The target is a DUF86 domain-containing protein from Alphaproteobacteria.

Target sequence: MADVRDTLDDLALLIARAEHSVTNRTFDELVANDEAYDALTYRLAMIGETCKKSPDEIKARHPHVPWREMATFRNFASHDYFGVDANLVWQAARSLGPVKAIMLEEIARME

Starting antibody Fv, with heavy (HC) and light (LC) chains each numbered sequentially: VH: EVQLVESGGGLVQPGGSLRLSCAASGFTFSSYVMSWVRQAPGKGLEWVSLISSNGTTYYADSVKGRFIISRDNSKNTLYLQMNSLRAEDTAVYYCARDDQDTDLDVWGQGTTVTVSS VL: DIQLTQSPSFLSASVGDRVTITCRASQGSFGALAWYQQKPGKAPKLLIYGAIDLASGVPSRFSGSGSGTEFKLTISSLQPEDFATYYCQQYNPPTPLTFGQGTRLEIK

A model of the two together, with the target as the first chain:
Amino acid sequence: MADVRDTLDDLALLIARAEHSVTNRTFDELVANDEAYDALTYRLAMIGETCKKSPDEIKARHPHVPWREMATFRNFASHDYFGVDANLVWQAARSLGPVKAIMLEEIARME
Amino acid sequence: EVQLVESGGGLVQPGGSLRLSCAASGFTFSSYVMSWVRQAPGKGLEWVSLISSNGTTYYADSVKGRFIISRDNSKNTLYLQMNSLRAEDTAVYYCARDDQDTDLDVWGQGTTVTVSS
Amino acid sequence: DIQLTQSPSFLSASVGDRVTITCRASQGSFGALAWYQQKPGKAPKLLIYGAIDLASGVPSRFSGSGSGTEFKLTISSLQPEDFATYYCQQYNPPTPLTFGQGTRLEIK
Repeated sequence: MADVRDTLDDLALLIARAEHSVTNRTFDELVANDEAYDALTYRLAMIGETCKKSPDEIKARHPHVPWREMATFRNFASHDYFGVDANLVWQAARSLGPVKAIMLEEIARME
Repeated sequence: EVQLVESGGGLVQPGGSLRLSCAASGFTFSSYVMSWVRQAPGKGLEWVSLISSNGTTYYADSVKGRFIISRDNSKNTLYLQMNSLRAEDTAVYYCARDDQDTDLDVWGQGTTVTVSS
Repeated sequence: DIQLTQSPSFLSASVGDRVTITCRASQGSFGALAWYQQKPGKAPKLLIYGAIDLASGVPSRFSGSGSGTEFKLTISSLQPEDFATYYCQQYNPPTPLTFGQGTRLEIK
């Protein structure tokens, strides 16, 4: 129970941080700032790892969430610039709001 | 062992109805998304419908409004009510466990539905 | 809507050959692609999930690769039991599940 709550809290926080990485910034501005880009890729990778820890029963309540795709975000942790498409990194960060809302809903169910 | 067993297939005339069942065993059924996937003779796989663990339903456009997916978690059973059947619905219908991490990881052996005059 | 197109649609090869089947998505994705094997008269069996991860009990001669719009299934040394039809599949809301049209692999 505590591990589940901590996992959901971590996921919601990581999503908020990833969203912040792309707030008030263009795609070109993100890619030109290697520290911001690396921070975003790390946050996405941790989102992927944290999704894998989420209980199956929560995932099964929300099959419209791209759990499978989010689990592959761990690949963004590699610094192989030839293997990571920056456009996909940008799009992933900008699409997480609905997932964050679901995580907050699941946290509220536990209170 | 994890098993899914479909039943209820048969021959039906166009416009008719048929109800498929899928009995699950060897896992916590209530914790999984479940899907129906069909395969027309000599053709590829086509997703039909899924139902979340808490009853939210999704349908392919080809069956929306005609098919109703449901589940009874107390009986570990998935259902597909098929109404207004058409010749194009002729297929083997598979029940599949839809794992949100590993995709369709358990399949039944299928039940055959034939829609023919 | 993501469409999945497999190539080739049909492949004939000898035992011991290395074979590769390609799946192309109409839109880029994060690599959450699955591969299934189906033998005649049998249900499909999951081989690969997440583009690269082997499902339980799948021989190591099977491997998956790719990202974005192009994904590949490779069999490093074809065995007689690998005669089957292979399907790729992707989950992409709001269209929950999409399958490729299939690749039929015949053993010479």

Every structure and binding outcome here is computed rather than measured.

The first variant is HC Y32L, at a CDR-H1 tyrosine that only grazes target D56 and A60. The predicted change in binding is a decrease, so the starting design remains the baseline. The leucine variant cannot be placed reliably on the target. Such faint contacts hardly explain the loss, though the aromatic ring may support the loop's shape.

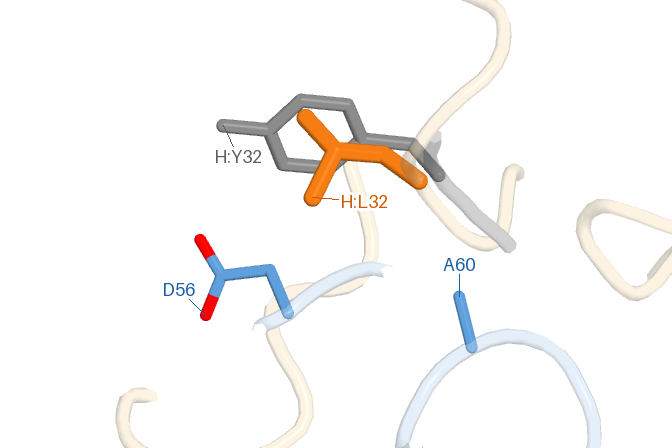
HC Y32L near target D56 and A60, with the old side chain gray, the new one orange and target residues blue. Only one of the repeated predictions is pictured each time, with dashes for its possible hydrogen bonds; some don't hold up in repeat predictions, and the text doesn't count them.

HC Q100R replaces a CDR-H3 glutamine that lies against target K59, P63 and W67. According to the prediction, it makes the binder far worse at holding the target. No dependable binding arrangement emerges. Arginine is probably too long for this site, and it brings a positive charge toward target K59.

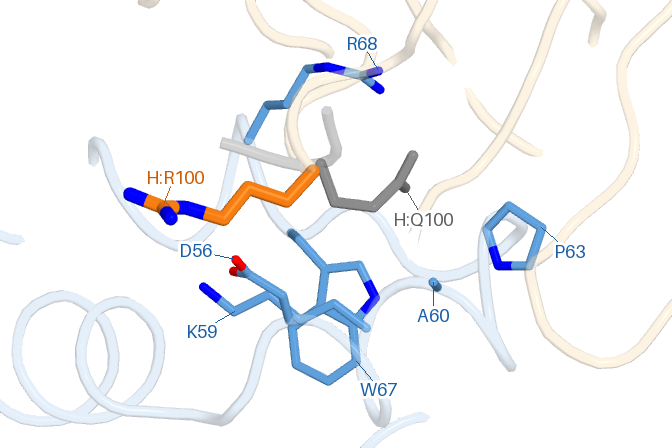
HC Q100R laid onto the earlier design's pose, with target D56, K59, A60, P63, W67 and R68.

LC N92H changes a CDR-L3 asparagine that brushes target E69. Predicted binding goes up, and this variant becomes the baseline. The histidine makes no lasting target contact, but the backbone hydrogen bond of LC F30 moves from target T72 to E69. The benefit may be indirect, through a shift in the neighboring loop.

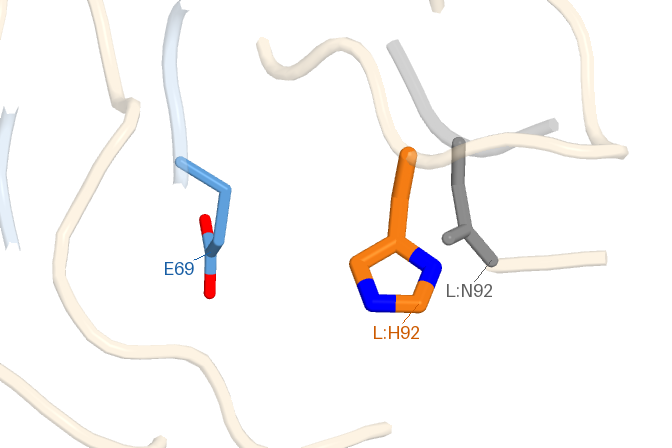
LC N92H beside target E69.

HC Q100E returns to the glutamine resting on target K59, P63 and W67. The computed effect on binding is a large decrease, and the variant has no clear placement. Glutamate is close to glutamine in size, so the site seems to prefer a neutral amide, even with a target lysine nearby.

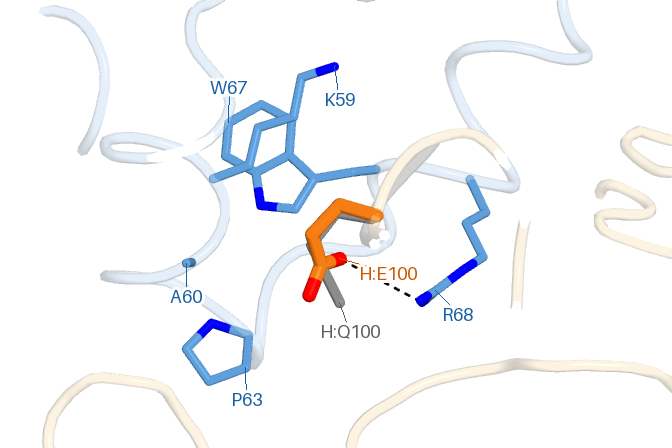
HC Q100E with target K59, A60, P63, W67 and R68.

LC P96F replaces a CDR-L3 proline that has no consistent contact with the target. The prediction has the binder holding the target better, and the edit joins LC N92H in the baseline. The phenylalanine sits against target H64, and LC F30 regains its backbone hydrogen bond to target T72. The ring likely fills space that proline leaves empty.

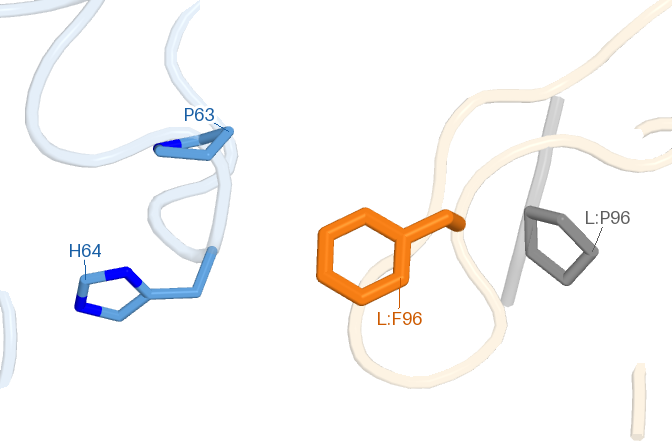
LC P96F beside target P63 and H64.

HC N54D alters a CDR-H2 asparagine that leans on target R61. Modelled binding stays about level, and the edit is not kept. The aspartate touches the same arginine without forming a salt bridge, which may be why the charge adds nothing.

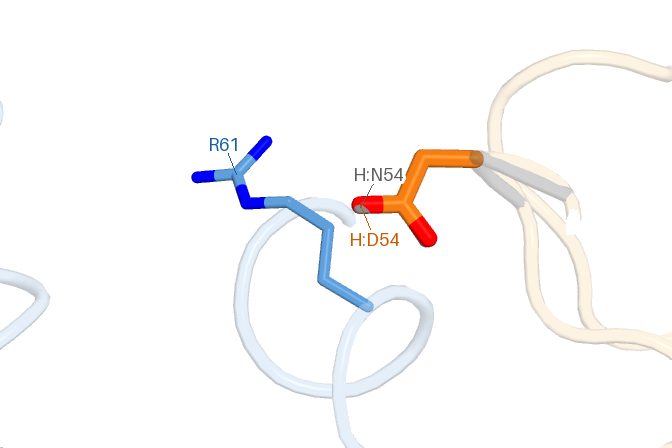
HC N54D beside target R61.

HC S53K replaces a CDR-H2 serine that nestles against target A60, shares a backbone-to-backbone hydrogen bond with it, and also hydrogen-bonds to the backbone of target A60 and R61. The predicted result is a large decrease in binding. The complex is too uncertain to read, but a long lysine probably cannot fit where the small hydroxyl meets the target's main chain.

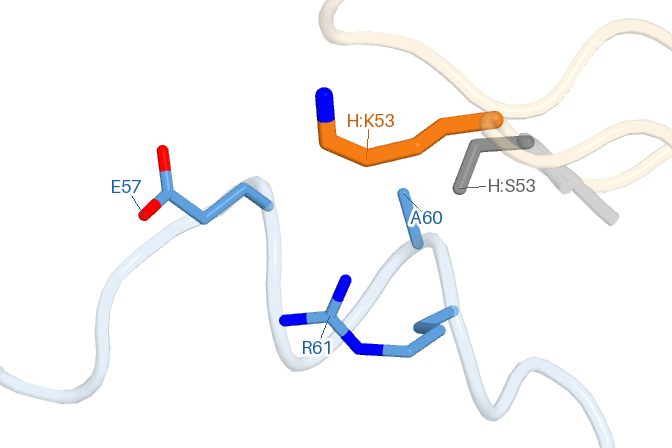
HC S53K with target E57, A60 and R61.

HC D99W changes a CDR-H3 aspartate whose backbone hydrogen-bonds to target R68. According to the prediction, the binder becomes worse at holding the target. The tryptophan hydrogen-bonds to target D56 instead, and LC F96 picks up contact with target P63. These additions apparently do not make up for the lost bond or the lost negative charge.

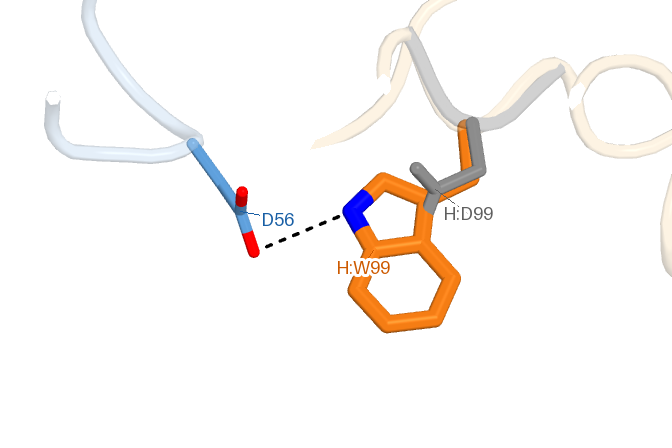
HC D99W beside target D56.

LC I52H swaps a CDR-L2 isoleucine that just reaches target N75 and H79. Predicted binding stays put, and so does the baseline. The histidine has no persistent target contact, suggesting that little depends on this side chain in the current arrangement.

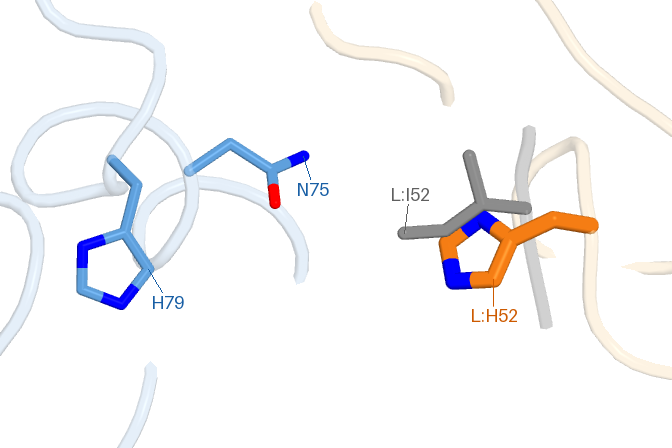
LC I52H near target N75 and H79.

HC Y32F removes the hydroxyl from the CDR-H1 tyrosine, which now skims only target A60. The expected change in binding is essentially none, and tyrosine stays. Phenylalanine makes the same faint contact. Taken with the leucine variant, this suggests that the ring matters and the hydroxyl is dispensable.

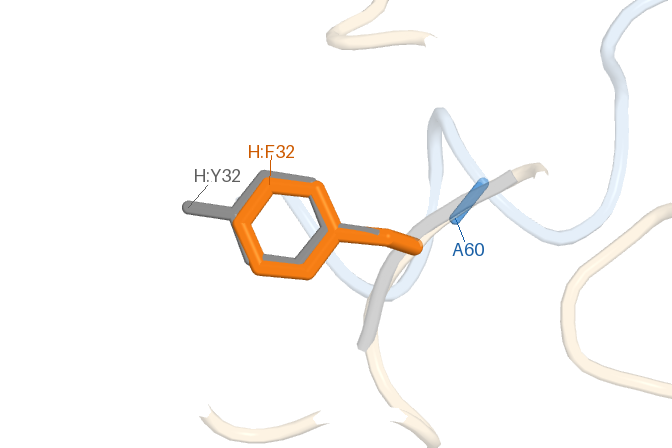
HC Y32F beside target A60.

LC F30Y adds a hydroxyl to a CDR-L1 phenylalanine that sits among target F73, F76, L88 and A92, with its backbone hydrogen-bonded to target T72. The binder is predicted to be no better or worse at holding the target, so phenylalanine stays. Tyrosine keeps the backbone bond, touches target E69, F73 and A92, and hydrogen-bonds to target S95, while LC F96 reaches target P63. These gains may offset the lost packing with target F76 and L88.

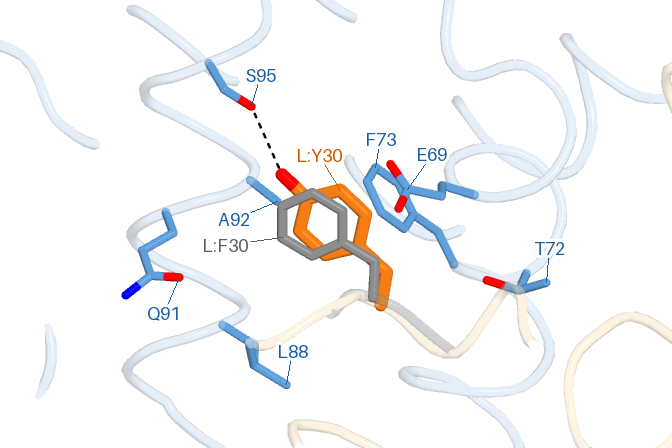
LC F30Y with target E69, T72, F73, L88, Q91, A92 and S95.

HC S52T changes a CDR-H2 serine tucked against target R61 and P63. Computed binding goes down sharply, and no trustworthy complex results. Threonine adds only a methyl group, so the fit here is probably too tight for a branched side chain.

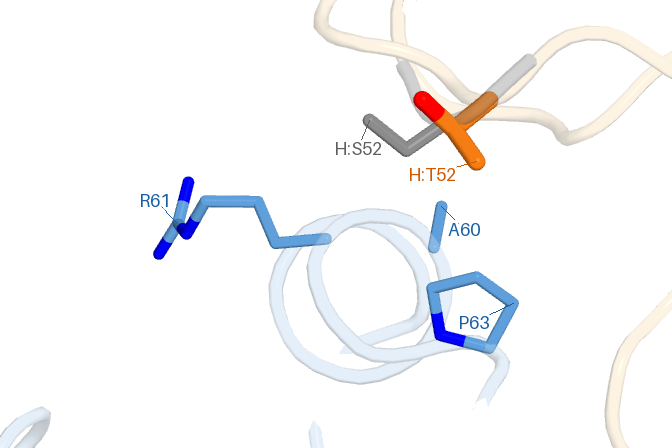
HC S52T with target A60, R61 and P63.

LC G50D replaces a CDR-L2 glycine in glancing contact with target T72 and N75. The predicted change in binding is a decrease. The aspartate only grazes target R68 and T72 and forms no salt bridge. The likely cost is a charge brought to the interface without a good partner.

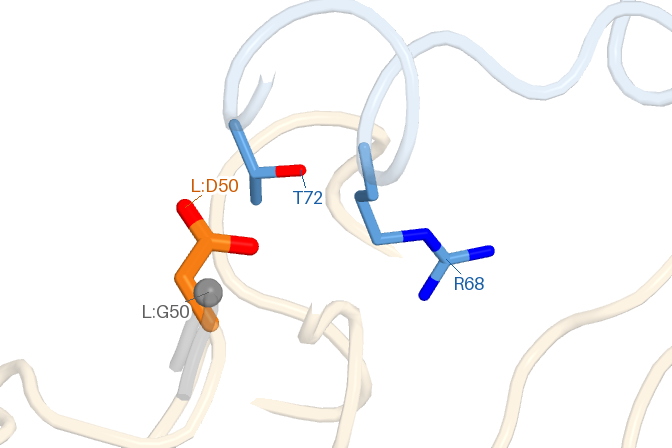
LC G50D near target R68 and T72.

LC F96G removes the CDR-L3 ring that rests on target H64. In the prediction, this makes the binder much worse at holding the target, so phenylalanine stays. Glycine makes no stable contact, and LC F30 loses its backbone hydrogen bond to target T72. This supports a space-filling role for the ring, though glycine may also loosen the loop.

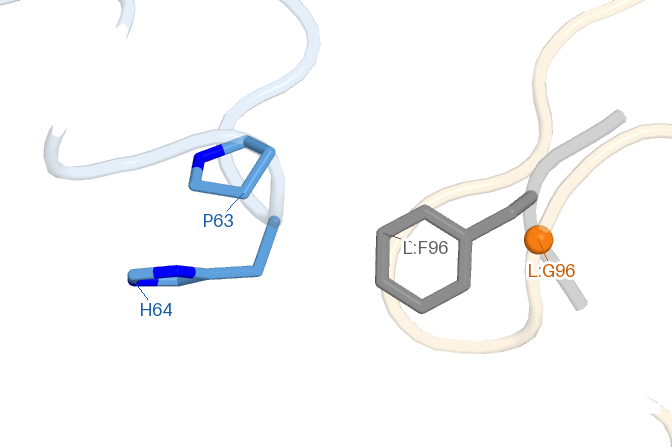
LC F96G beside target P63 and H64.

LC A32N enlarges a CDR-L1 alanine that touches target R68 and E69. Predicted binding rises, and the edit enters the baseline alongside LC N92H and P96F. The asparagine lies against target E69 alone. The backbone hydrogen bond to target T72 passes from LC F30 to LC G31, and LC I52 settles onto target N75. The gain plausibly comes from this reseating of the light chain loops.

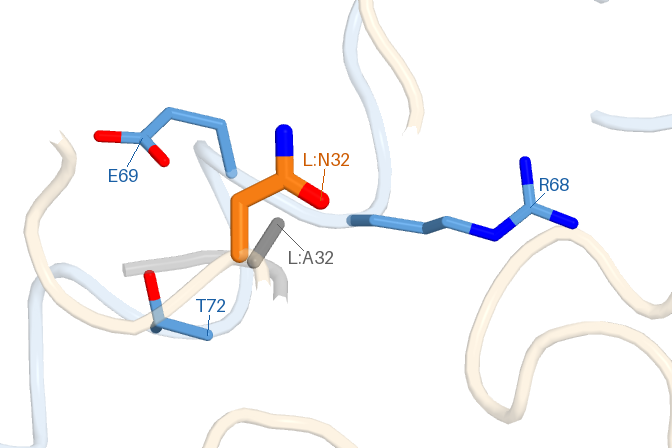
LC A32N with target R68, E69 and T72.

HC S53F puts a ring in place of the serine that hydrogen-bonds to the backbone of target A60 and R61. The modelled effect is a large decrease in binding, and the variant finds no convincing position on the target. As with lysine, added bulk and the missing hydroxyl are the likely causes.

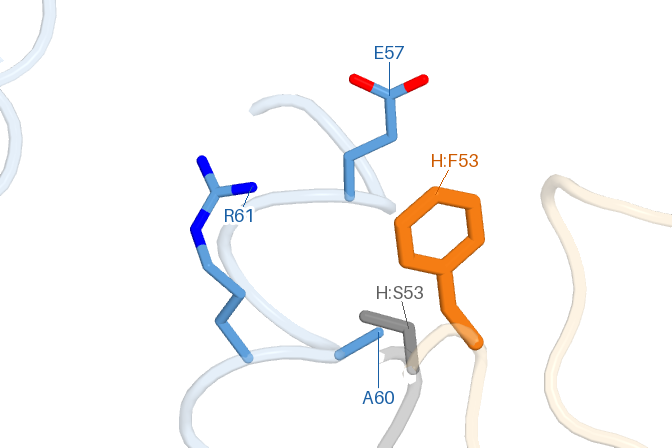
HC S53F with target E57, A60 and R61.

HC V33A trims a CDR-H1 valine that presses against target A60 and P63. According to the prediction, the binder becomes far worse at holding the target. Alanine loses target P63 and scarcely reaches A60, probably leaving a gap in the nonpolar packing.

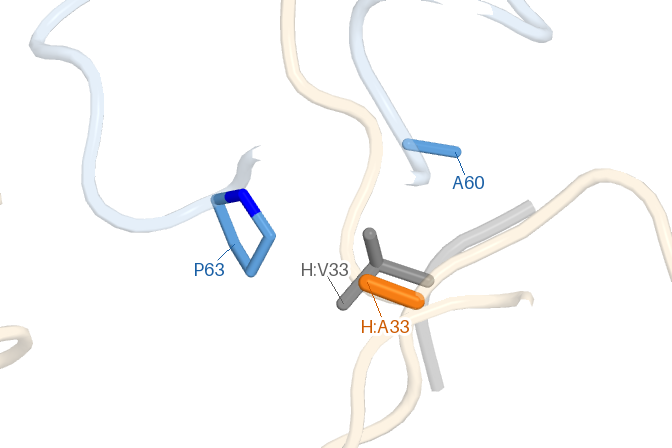
HC V33A beside target A60 and P63.

The best design overall carries LC A32N, N92H and P96F, with the heavy chain unchanged. It is predicted to bind far better than the starting design, and its interface is modelled with confidence.

Final sequence: VH: EVQLVESGGGLVQPGGSLRLSCAASGFTFSSYVMSWVRQAPGKGLEWVSLISSNGTTYYADSVKGRFIISRDNSKNTLYLQMNSLRAEDTAVYYCARDDQDTDLDVWGQGTTVTVSS VL: DIQLTQSPSFLSASVGDRVTITCRASQGSFGNLAWYQQKPGKAPKLLIYGAIDLASGVPSRFSGSGSGTEFKLTISSLQPEDFATYYCQQYHPPTFLTFGQGTRLEIK

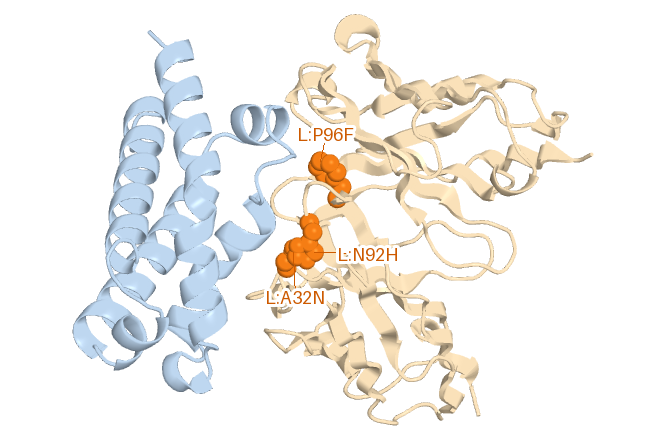
The whole final complex, with the target pale blue, the binder pale orange and the side chains that differ from the start as orange spheres.

The predictions favor a close heavy chain fit around target K59, A60, R61, P63 and W67. That means small serines at HC 52 and 53, the latter bonding to the target backbone, valine's nonpolar bulk at HC 33, and a neutral glutamine at HC 100. They also favor an aromatic ring at HC 32 and aspartate over tryptophan at HC 99. Modelled salt bridges join HC D98 and D103 to target R68 and HC D101 to target K59, although no variant tests them.

On the light chain, the predictions favor an aromatic ring at LC 96 against target H64, and accept either phenylalanine or tyrosine at LC 30 on the nonpolar patch around target F73 and A92. Asparagine at LC 32 and histidine at LC 92 appear to help by adjusting how the loops sit. The changes to avoid are extra bulk at HC 52 or 53, a smaller side chain at HC 33, either charge at HC 100, aspartate at LC 50, and loss of the ring at HC 32 or LC 96.